Substitutions in a Nanobody Against a DUF2147 Protein

The starting design is a 124-residue nanobody that sits with its CDR3 along the strands of a DUF2147 domain-containing protein from Brumimicrobium. All structures and changes in binding here are computed, not measured.

Target sequence: MMSFFTFSQSIEGVWETYDDDSGELKSEVKIYIKNGKLYGKIIELHNLDVPLKDALCYLCTDYRKDKHVIGMEIITGLKKSGNDWKADDALLDPNNGKLYDATFWLINDDKLAVRGYVGWFFRTQYWVRK

Starting nanobody: QVQLVESGGGLVQPGGSLRLSCAASGFTGRIFLMAWFRQAPGKEREGVSWLETGPDTATYVDSVKDRFTISRHNANNTVYLQMNMLKPEDTAIYYCAAAASSGRGSPFGLTVYWGQGTQVTVSS

A model of the two together, with the target as the first chain:
């Protein structure tokens, strides 16, 4: 009897992010799983308001302070919970240097919901697979 | 000046209905989320319902599902909470809240604003 595996949609890959106001492509984020946890780093920036050399996390308060945003880990150690990936203080906003509690889930193969929280309030972005 | 003004609270018998309104004004940034919270005597404030303004997606806590409906009126920046089949345990001060953009270019930054609250009392 041949076993077949139904692969669920993989969250891993390169995801395009967009500015909430202008709709312009803002960055590309590589998402990967390591030791059963979800991580992500910015691998490309687009439509910057500053020269690329100045795209640093000036307001970060941890080891990322004053580091270049390209190559920066912004998604750190989300754990799978049902169909979601979650963790506290796991989503960095490199523009304000703050960490947010986060929940990620796939809408479909090519659309990822990325939700950041302040308490019970939240803001959701939708990232698109490259 | 940012303001959230609730109205529509009052005294109602069990099984009755009330419609709460929350008028939002003075916002300069995008509102991402409108919500209703409540605080019963002797209890902590708790979420009741959330409305994401982009997709217009409504979420409810289990205790009010199928009895409460959150909605909004685009032209007036007003959010509503229709409360049906009211029970004594729904007695609380109901607060409107909004989460809005806190800074340009910040994809996850939020500022939370609260209304003053409106009393709902469900009693015989």
């Amino acid at each position: 009897m041949m076993s077949f595996f139904t692969f669920s949609q993989s969250i891993e890959g390169v995801w395009e992010t967009y500015d909430d106001d202008s709709g312009e492509l803002k960055s590309e984020v590589k998402i990967y799983i390591k030791n059963g946890k979800l991580y992500g780093k910015i691998i490309e920036l687009h439509n910057l308001d500053v020269p690329l050399k100045d795209a640093l996390c000036y307001l970060c308060t941890d080891y990322r302070k004053d580091k270049h945003v390209i190559g920066m880990e912004i998604i750190t150690g989300l754990k799978k919970s049902g169909n979601d990936w979650k963790a506290d203080d796991a989503l960095l906003d490199p523009n304000n240097g703050k960490l947010y509690d986060a929940t990620f889930w796939l809408i479909n193969d090519d659309k990822l919901a990325v939700r950041g929280y302040v308490g019970w309030f939240f803001r959701t972005q939708y990232w698109v697979r490259k | 000046q940012v303001q959230l003004v609730e109205s529509g609270g009052g005294l109602v018998q069990p099984g009755g209905s009330l419609r709460l309104s929350c008028a939002a004004s003075g916002f300069t940034g995008r509102i991402f989320l409108m919500a209703w919270f409540r605080q019963a005597p002797g209890k902590e404030r708790e979420g009741v319902s959330w409305l994401e303004t982009g997709p217009d997606t409504a979420t409810y806590v289990d205790s009010v599902k199928d009895r409460f409906t959150i909605s909004r009126h685009n032209a007036n920046n007003t959010v509503y909470l229709q409360m049906n089949m009211l029970k004594p345990e729904d007695t609380a001060i109901y607060y409107c809240a909004a989460a809005a953009s806190s800074g340009r270019g910040s994809p996850f930054g939020l500022t939370v604003y609260w209304g003053q609250g409106t009393q709902v009392t469900v009693s015989s």

Numbering runs sequentially along each chain, not by an antibody scheme. In the binder, CDR3 residues G105 to G109 hydrogen bond to target K26, D93, N95, N96 and R123. Binder L33, F37, L110, V112 and W114 gather around target F121, while CDR2 reaches target R115, W120 and T124.

Round 1. In this model, G105N appears to leave the binder worse at binding the target. The backbone of this CDR3 glycine hydrogen bonds to target K26 and N95, whereas asparagine only grazes N95 and a few hydrophobic residues. The pose shifts, and binder E52 loses its salt bridge to target R115.

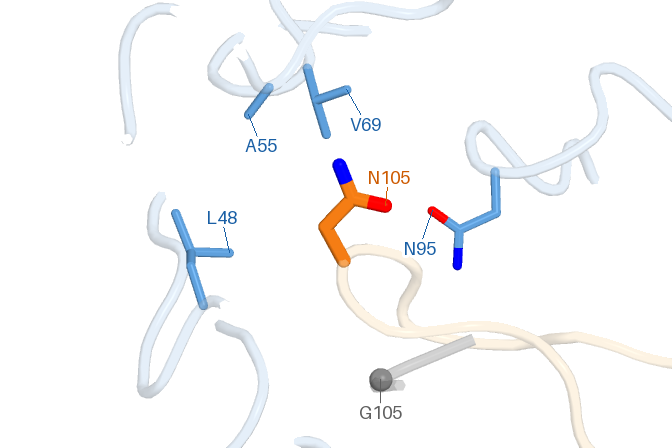
G105N near target L48, A55, V69 and N95, with the old binder laid onto the new pose, the old side chain gray, the new one orange and target residues blue. Each close-up shows one of several predicted models, with close polar atoms joined by dashes; the text counts only contacts that most of the models share.

Round 2. The predicted binding outcome for F108E, with the running best as the point of comparison, is a loss. The CDR3 phenylalanine rests against target L91, Y100, V114 and Q125. Glutamate gives up that packing for a salt bridge to target K26, which apparently cannot replace a ring on a largely hydrophobic patch.

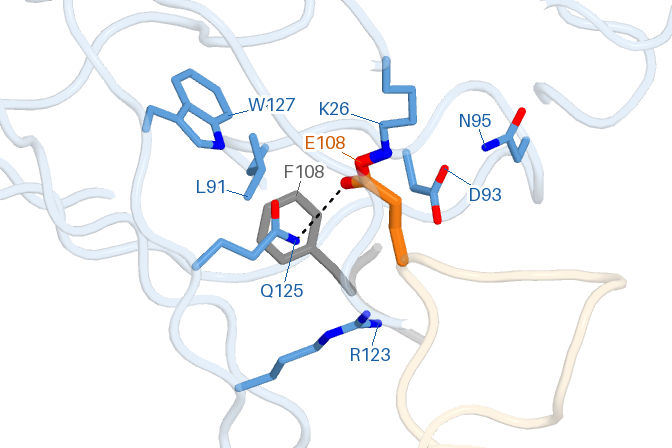
F108E with target K26, L91, D93, N95, R123, Q125 and W127.

Round 3. The S106P change is predicted to hurt binding greatly. This CDR3 serine hydrogen bonds to target D93 and N96. Proline lies against target N95 and N96 and keeps the backbone bond to R123, but it has no hydroxyl, and those two missing bonds probably matter.

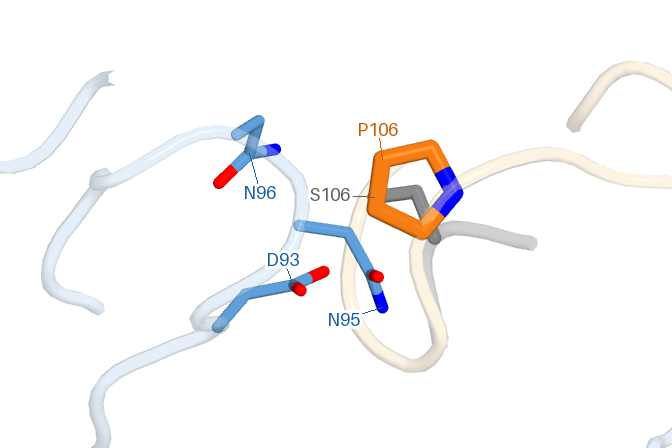
S106P with target D93, N95 and N96.

Round 4. If L33Y is applied to the binder, binding is expected to go down sharply. In CDR1, leucine and tyrosine both contact target F121 and F122. However, binder W50 loses its bond to the target W120 backbone and binder E52 its salt bridge, suggesting that the larger ring disturbs neighboring CDR2.

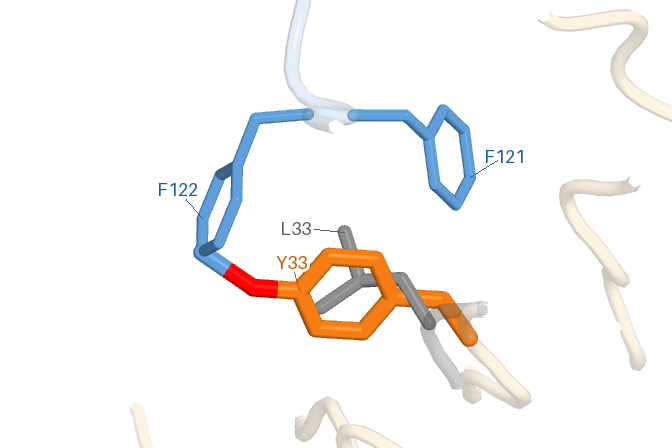
L33Y with target F121 and F122.

Round 5. With G109W, modelled binding deteriorates badly versus the running best. The CDR3 backbone still bonds to target R123, and the new ring meets target N96. Binder S106 loses its bond to that same N96, and binder W50 its bond to target W120, so crowding is a plausible cause.

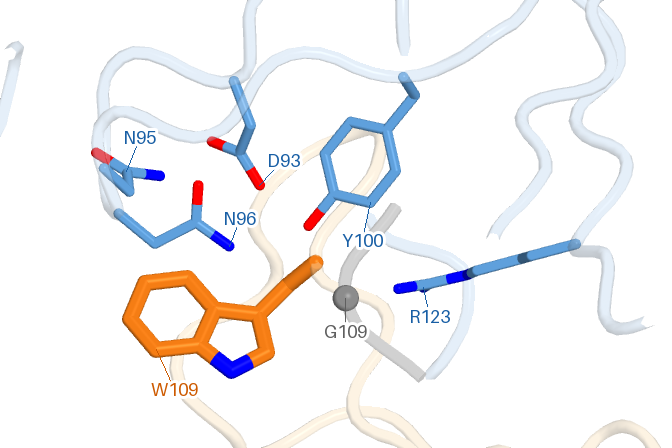
G109W with target D93, N95, N96, Y100 and R123.

Round 6. In this model, S106R appears to leave the binder far worse at binding. Arginine keeps none of serine's bonds to target D93, N96 and R123, and merely brushes L48 and N95. Together with round 3, this suggests that the site needs a short hydrogen-bonding side chain.

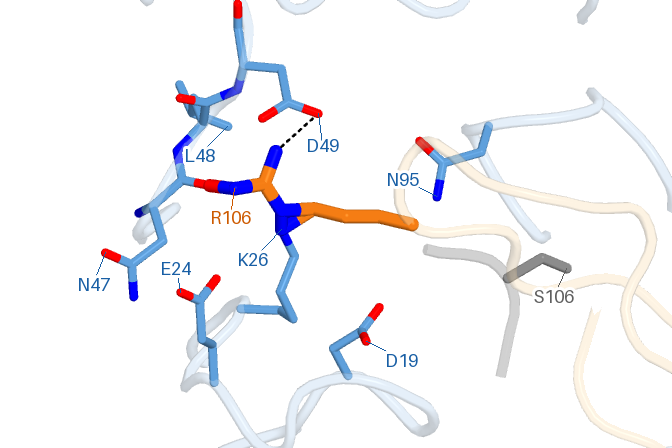
S106R near target D19, E24, K26, N47, L48, D49 and N95, with the old binder laid onto the new pose.

Round 7. The predicted outcome for G109A, against the running best, is a large loss. Alanine preserves the backbone bond to target R123, and its neighbors gain some packing, but the two bonds lost in round 5 disappear again, as does that from binder G105 to target N95. Since even a methyl group is costly, the loop may need glycine's tiny size or backbone freedom.

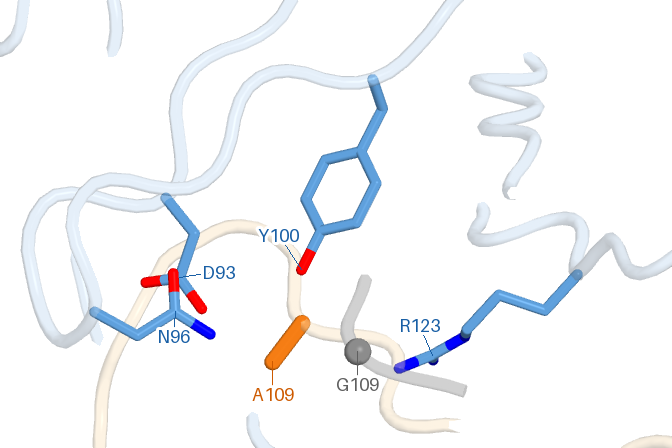
G109A with target D93, N96, Y100 and R123.

Round 8. The D56G change is predicted to help binding, and it joins the running best. Neither residue at this CDR2 position makes lasting contact with the target. Binder F108 trades packing on target V114 for L92, which does not clearly explain the gain.

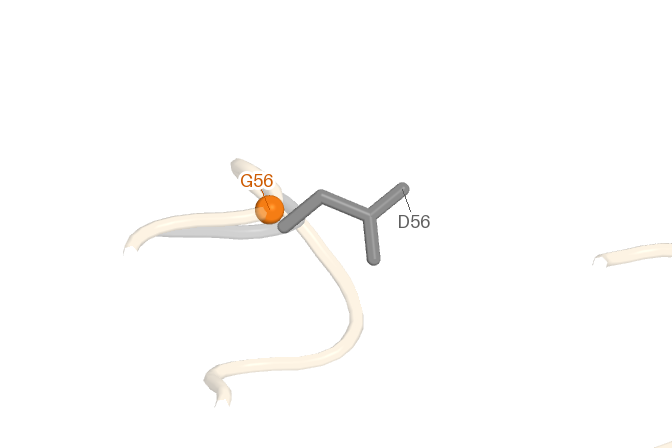
D56G, with no target residue close enough to draw.

Round 9. If S102R is applied, binding is expected to go up, and this substitution is carried forward too. Neither serine nor arginine at this CDR3 position touches the target consistently, so the effect is presumably indirect. Binder A35 and W50 gain packing on target W120, although W50 loses its hydrogen bond there.

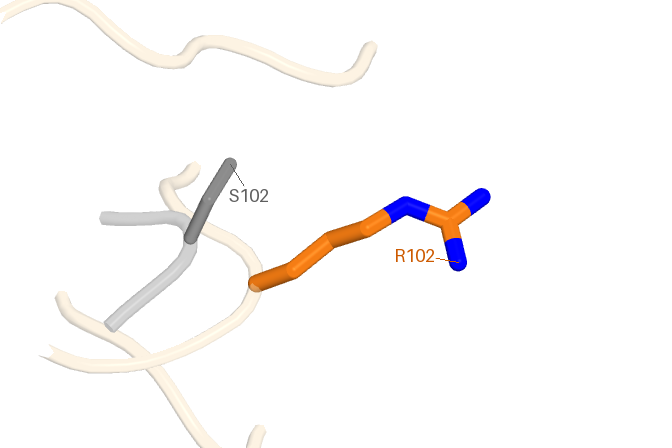
S102R, with no target residue close enough to draw.

Round 10. With G105N, now in the updated design, predicted binding holds about steady, and the running best stays as it is. This time asparagine keeps glycine's backbone bond to target N95 and adds a hydrogen bond to target D49. The contrast with round 1 shows that a substitution's effect can depend on the rest of the binder.

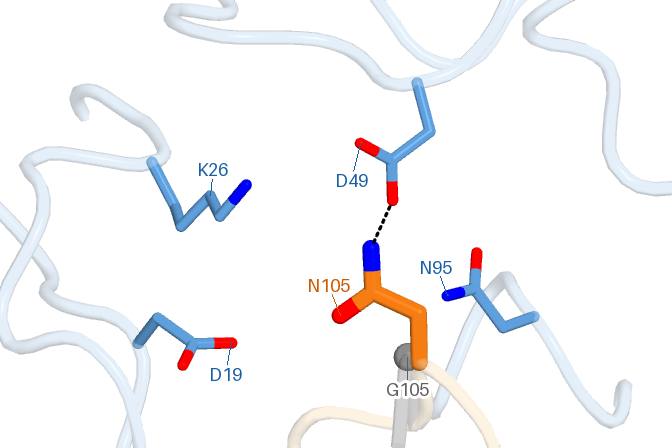
G105N with target D19, K26, D49 and N95.

Round 11. In this model, T53I+S101P+P107S appears to leave the binder better at binding, and all three enter the running best. In CDR3, P101 packs against target R123, which serine only grazed. Binder S107 keeps proline's backbone bonds to target R123 and Q125, adds one to D93, and hydrogen bonds to K26, as its hydroxyl allows. In CDR2, position 53 stays out of steady contact, while in CDR1, R30 gains a salt bridge to target D20. No single substitution can take the credit.

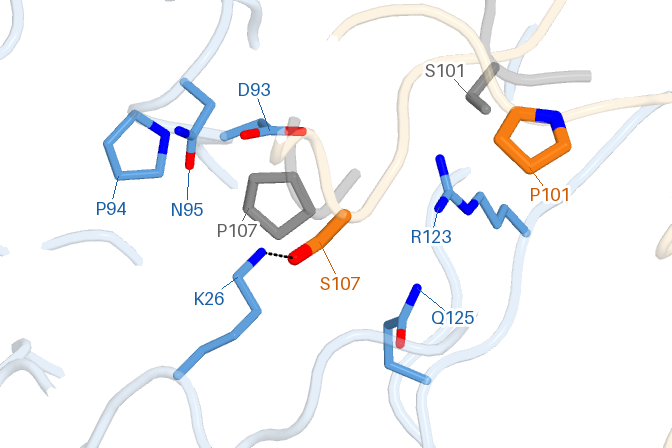
P107S and S101P with target K26, D93, P94, N95, R123 and Q125.

Round 12. The computed outcome for G105I, relative to the running best, is a large loss. Isoleucine reaches target A55 and V69, and its backbone bond moves from target K26 to N95. Far along the interface, binder R30 loses its salt bridges to target D20 and D21. As in round 1, a side chain here seems able to unsettle distant contacts.

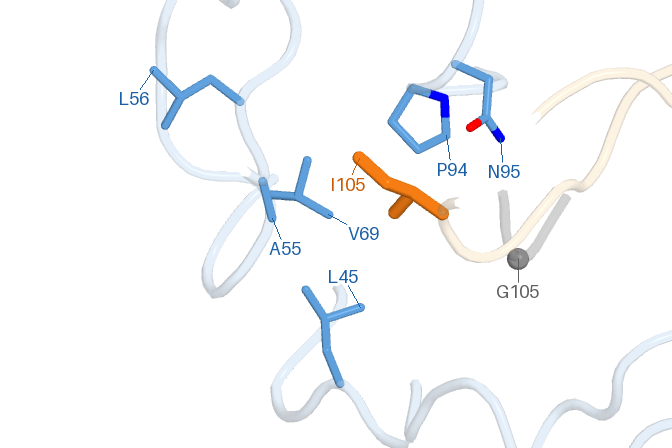
G105I near target L45, A55, L56, V69, P94 and N95, with the old binder laid onto the new pose.

Round 13. The L33F+P55E+S106V change is predicted to hurt binding severely. Binder F33 still contacts target F121 and F122, and CDR2 position 55 only skims target Y126 before and after. Binder V106 loses all of serine's hydrogen bonds, and the R30 salt bridges also go. The result fits the earlier rounds at positions 33 and 106, but the blame cannot be divided.

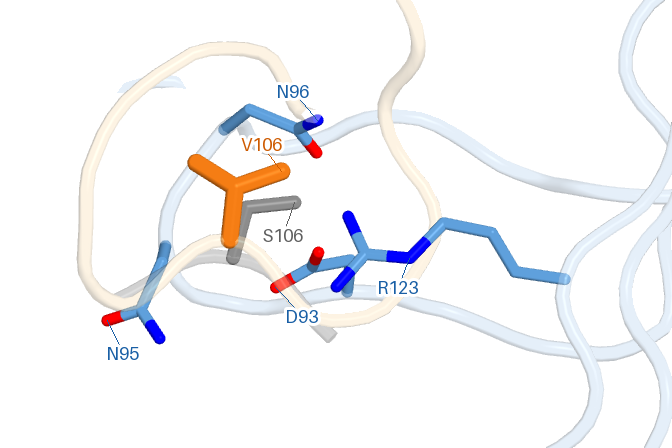
S106V with target D93, N95, N96 and R123.

Round 14. If S107E is applied, binding is expected to go down. Glutamate turns serine's hydrogen bond to target K26 into a salt bridge and keeps the backbone bonds. These contacts do not explain the loss, though placing a charge near target D93 might carry a cost.

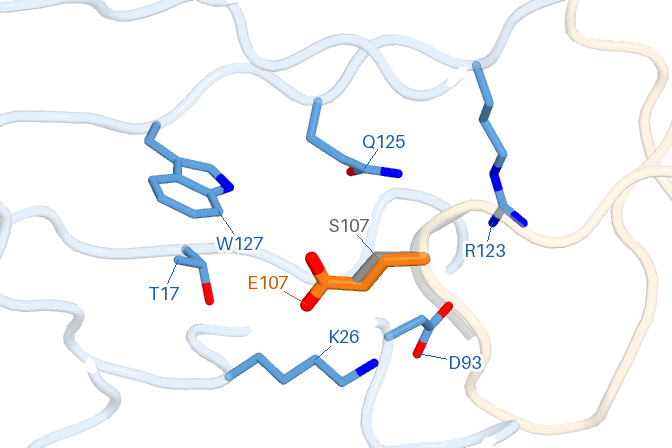
S107E with target T17, K26, D93, R123, Q125 and W127.

Round 15. With E52F, predicted binding deteriorates steeply versus the running best. This CDR2 glutamate forms a salt bridge with target R115, hydrogen bonds to T124 and packs against F122. Phenylalanine exchanges all three for contact with target Y126, probably leaving the arginine without a partner.

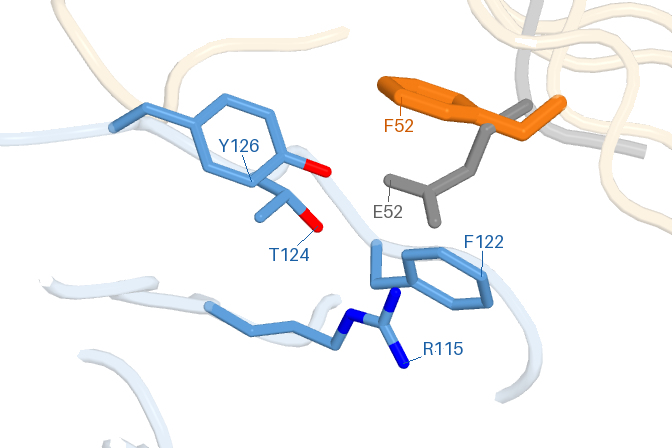
E52F with target R115, F122, T124 and Y126.

The best design overall comes from round 11 and carries T53I+D56G+S101P+S102R+P107S. It is predicted to bind far better than the start, with a confidently modelled interface.

Final nanobody: QVQLVESGGGLVQPGGSLRLSCAASGFTGRIFLMAWFRQAPGKEREGVSWLEIGPGTATYVDSVKDRFTISRHNANNTVYLQMNMLKPEDTAIYYCAAAAPRGRGSSFGLTVYWGQGTQVTVSS

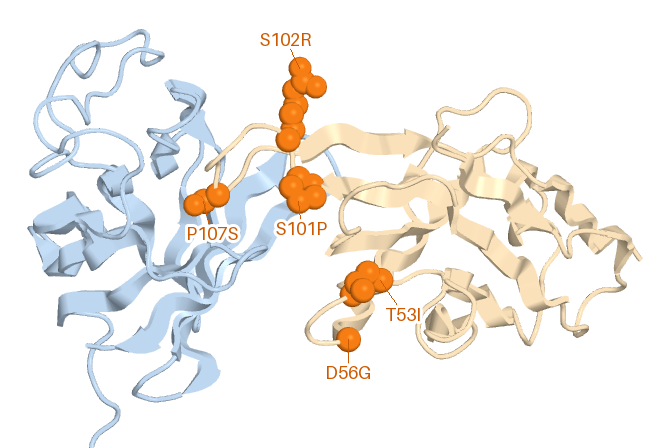
The whole final complex, with the target pale blue, the binder pale orange and side chains that differ from the start as orange spheres.

For this target, the predictions favor a CDR3 whose backbone bonds to target D93, R123 and Q125. In the binder, that goes with serine at 106 for target D93 and N96, a hydrophobic ring at 108 for target L91, Y100 and V114, and glycine at 109. Glycine is also the safest choice at 105. Binder position 52 favors an acid facing target R115, and position 33 favors leucine within the hydrophobic cluster around target F121 and F122. Binder R30 supplies a positive charge for target D20 and D21, though it is never varied.

Away from direct contact, the predictions favor binder G56 and R102, while I53, P101 and S107 are supported only as a set. They disfavor aromatic rings at binder positions 33 and 52, isoleucine at 105, either side chain tried at 109, loss of the hydroxyl at 106, and glutamate at 107 or 108, even when it pairs with target K26.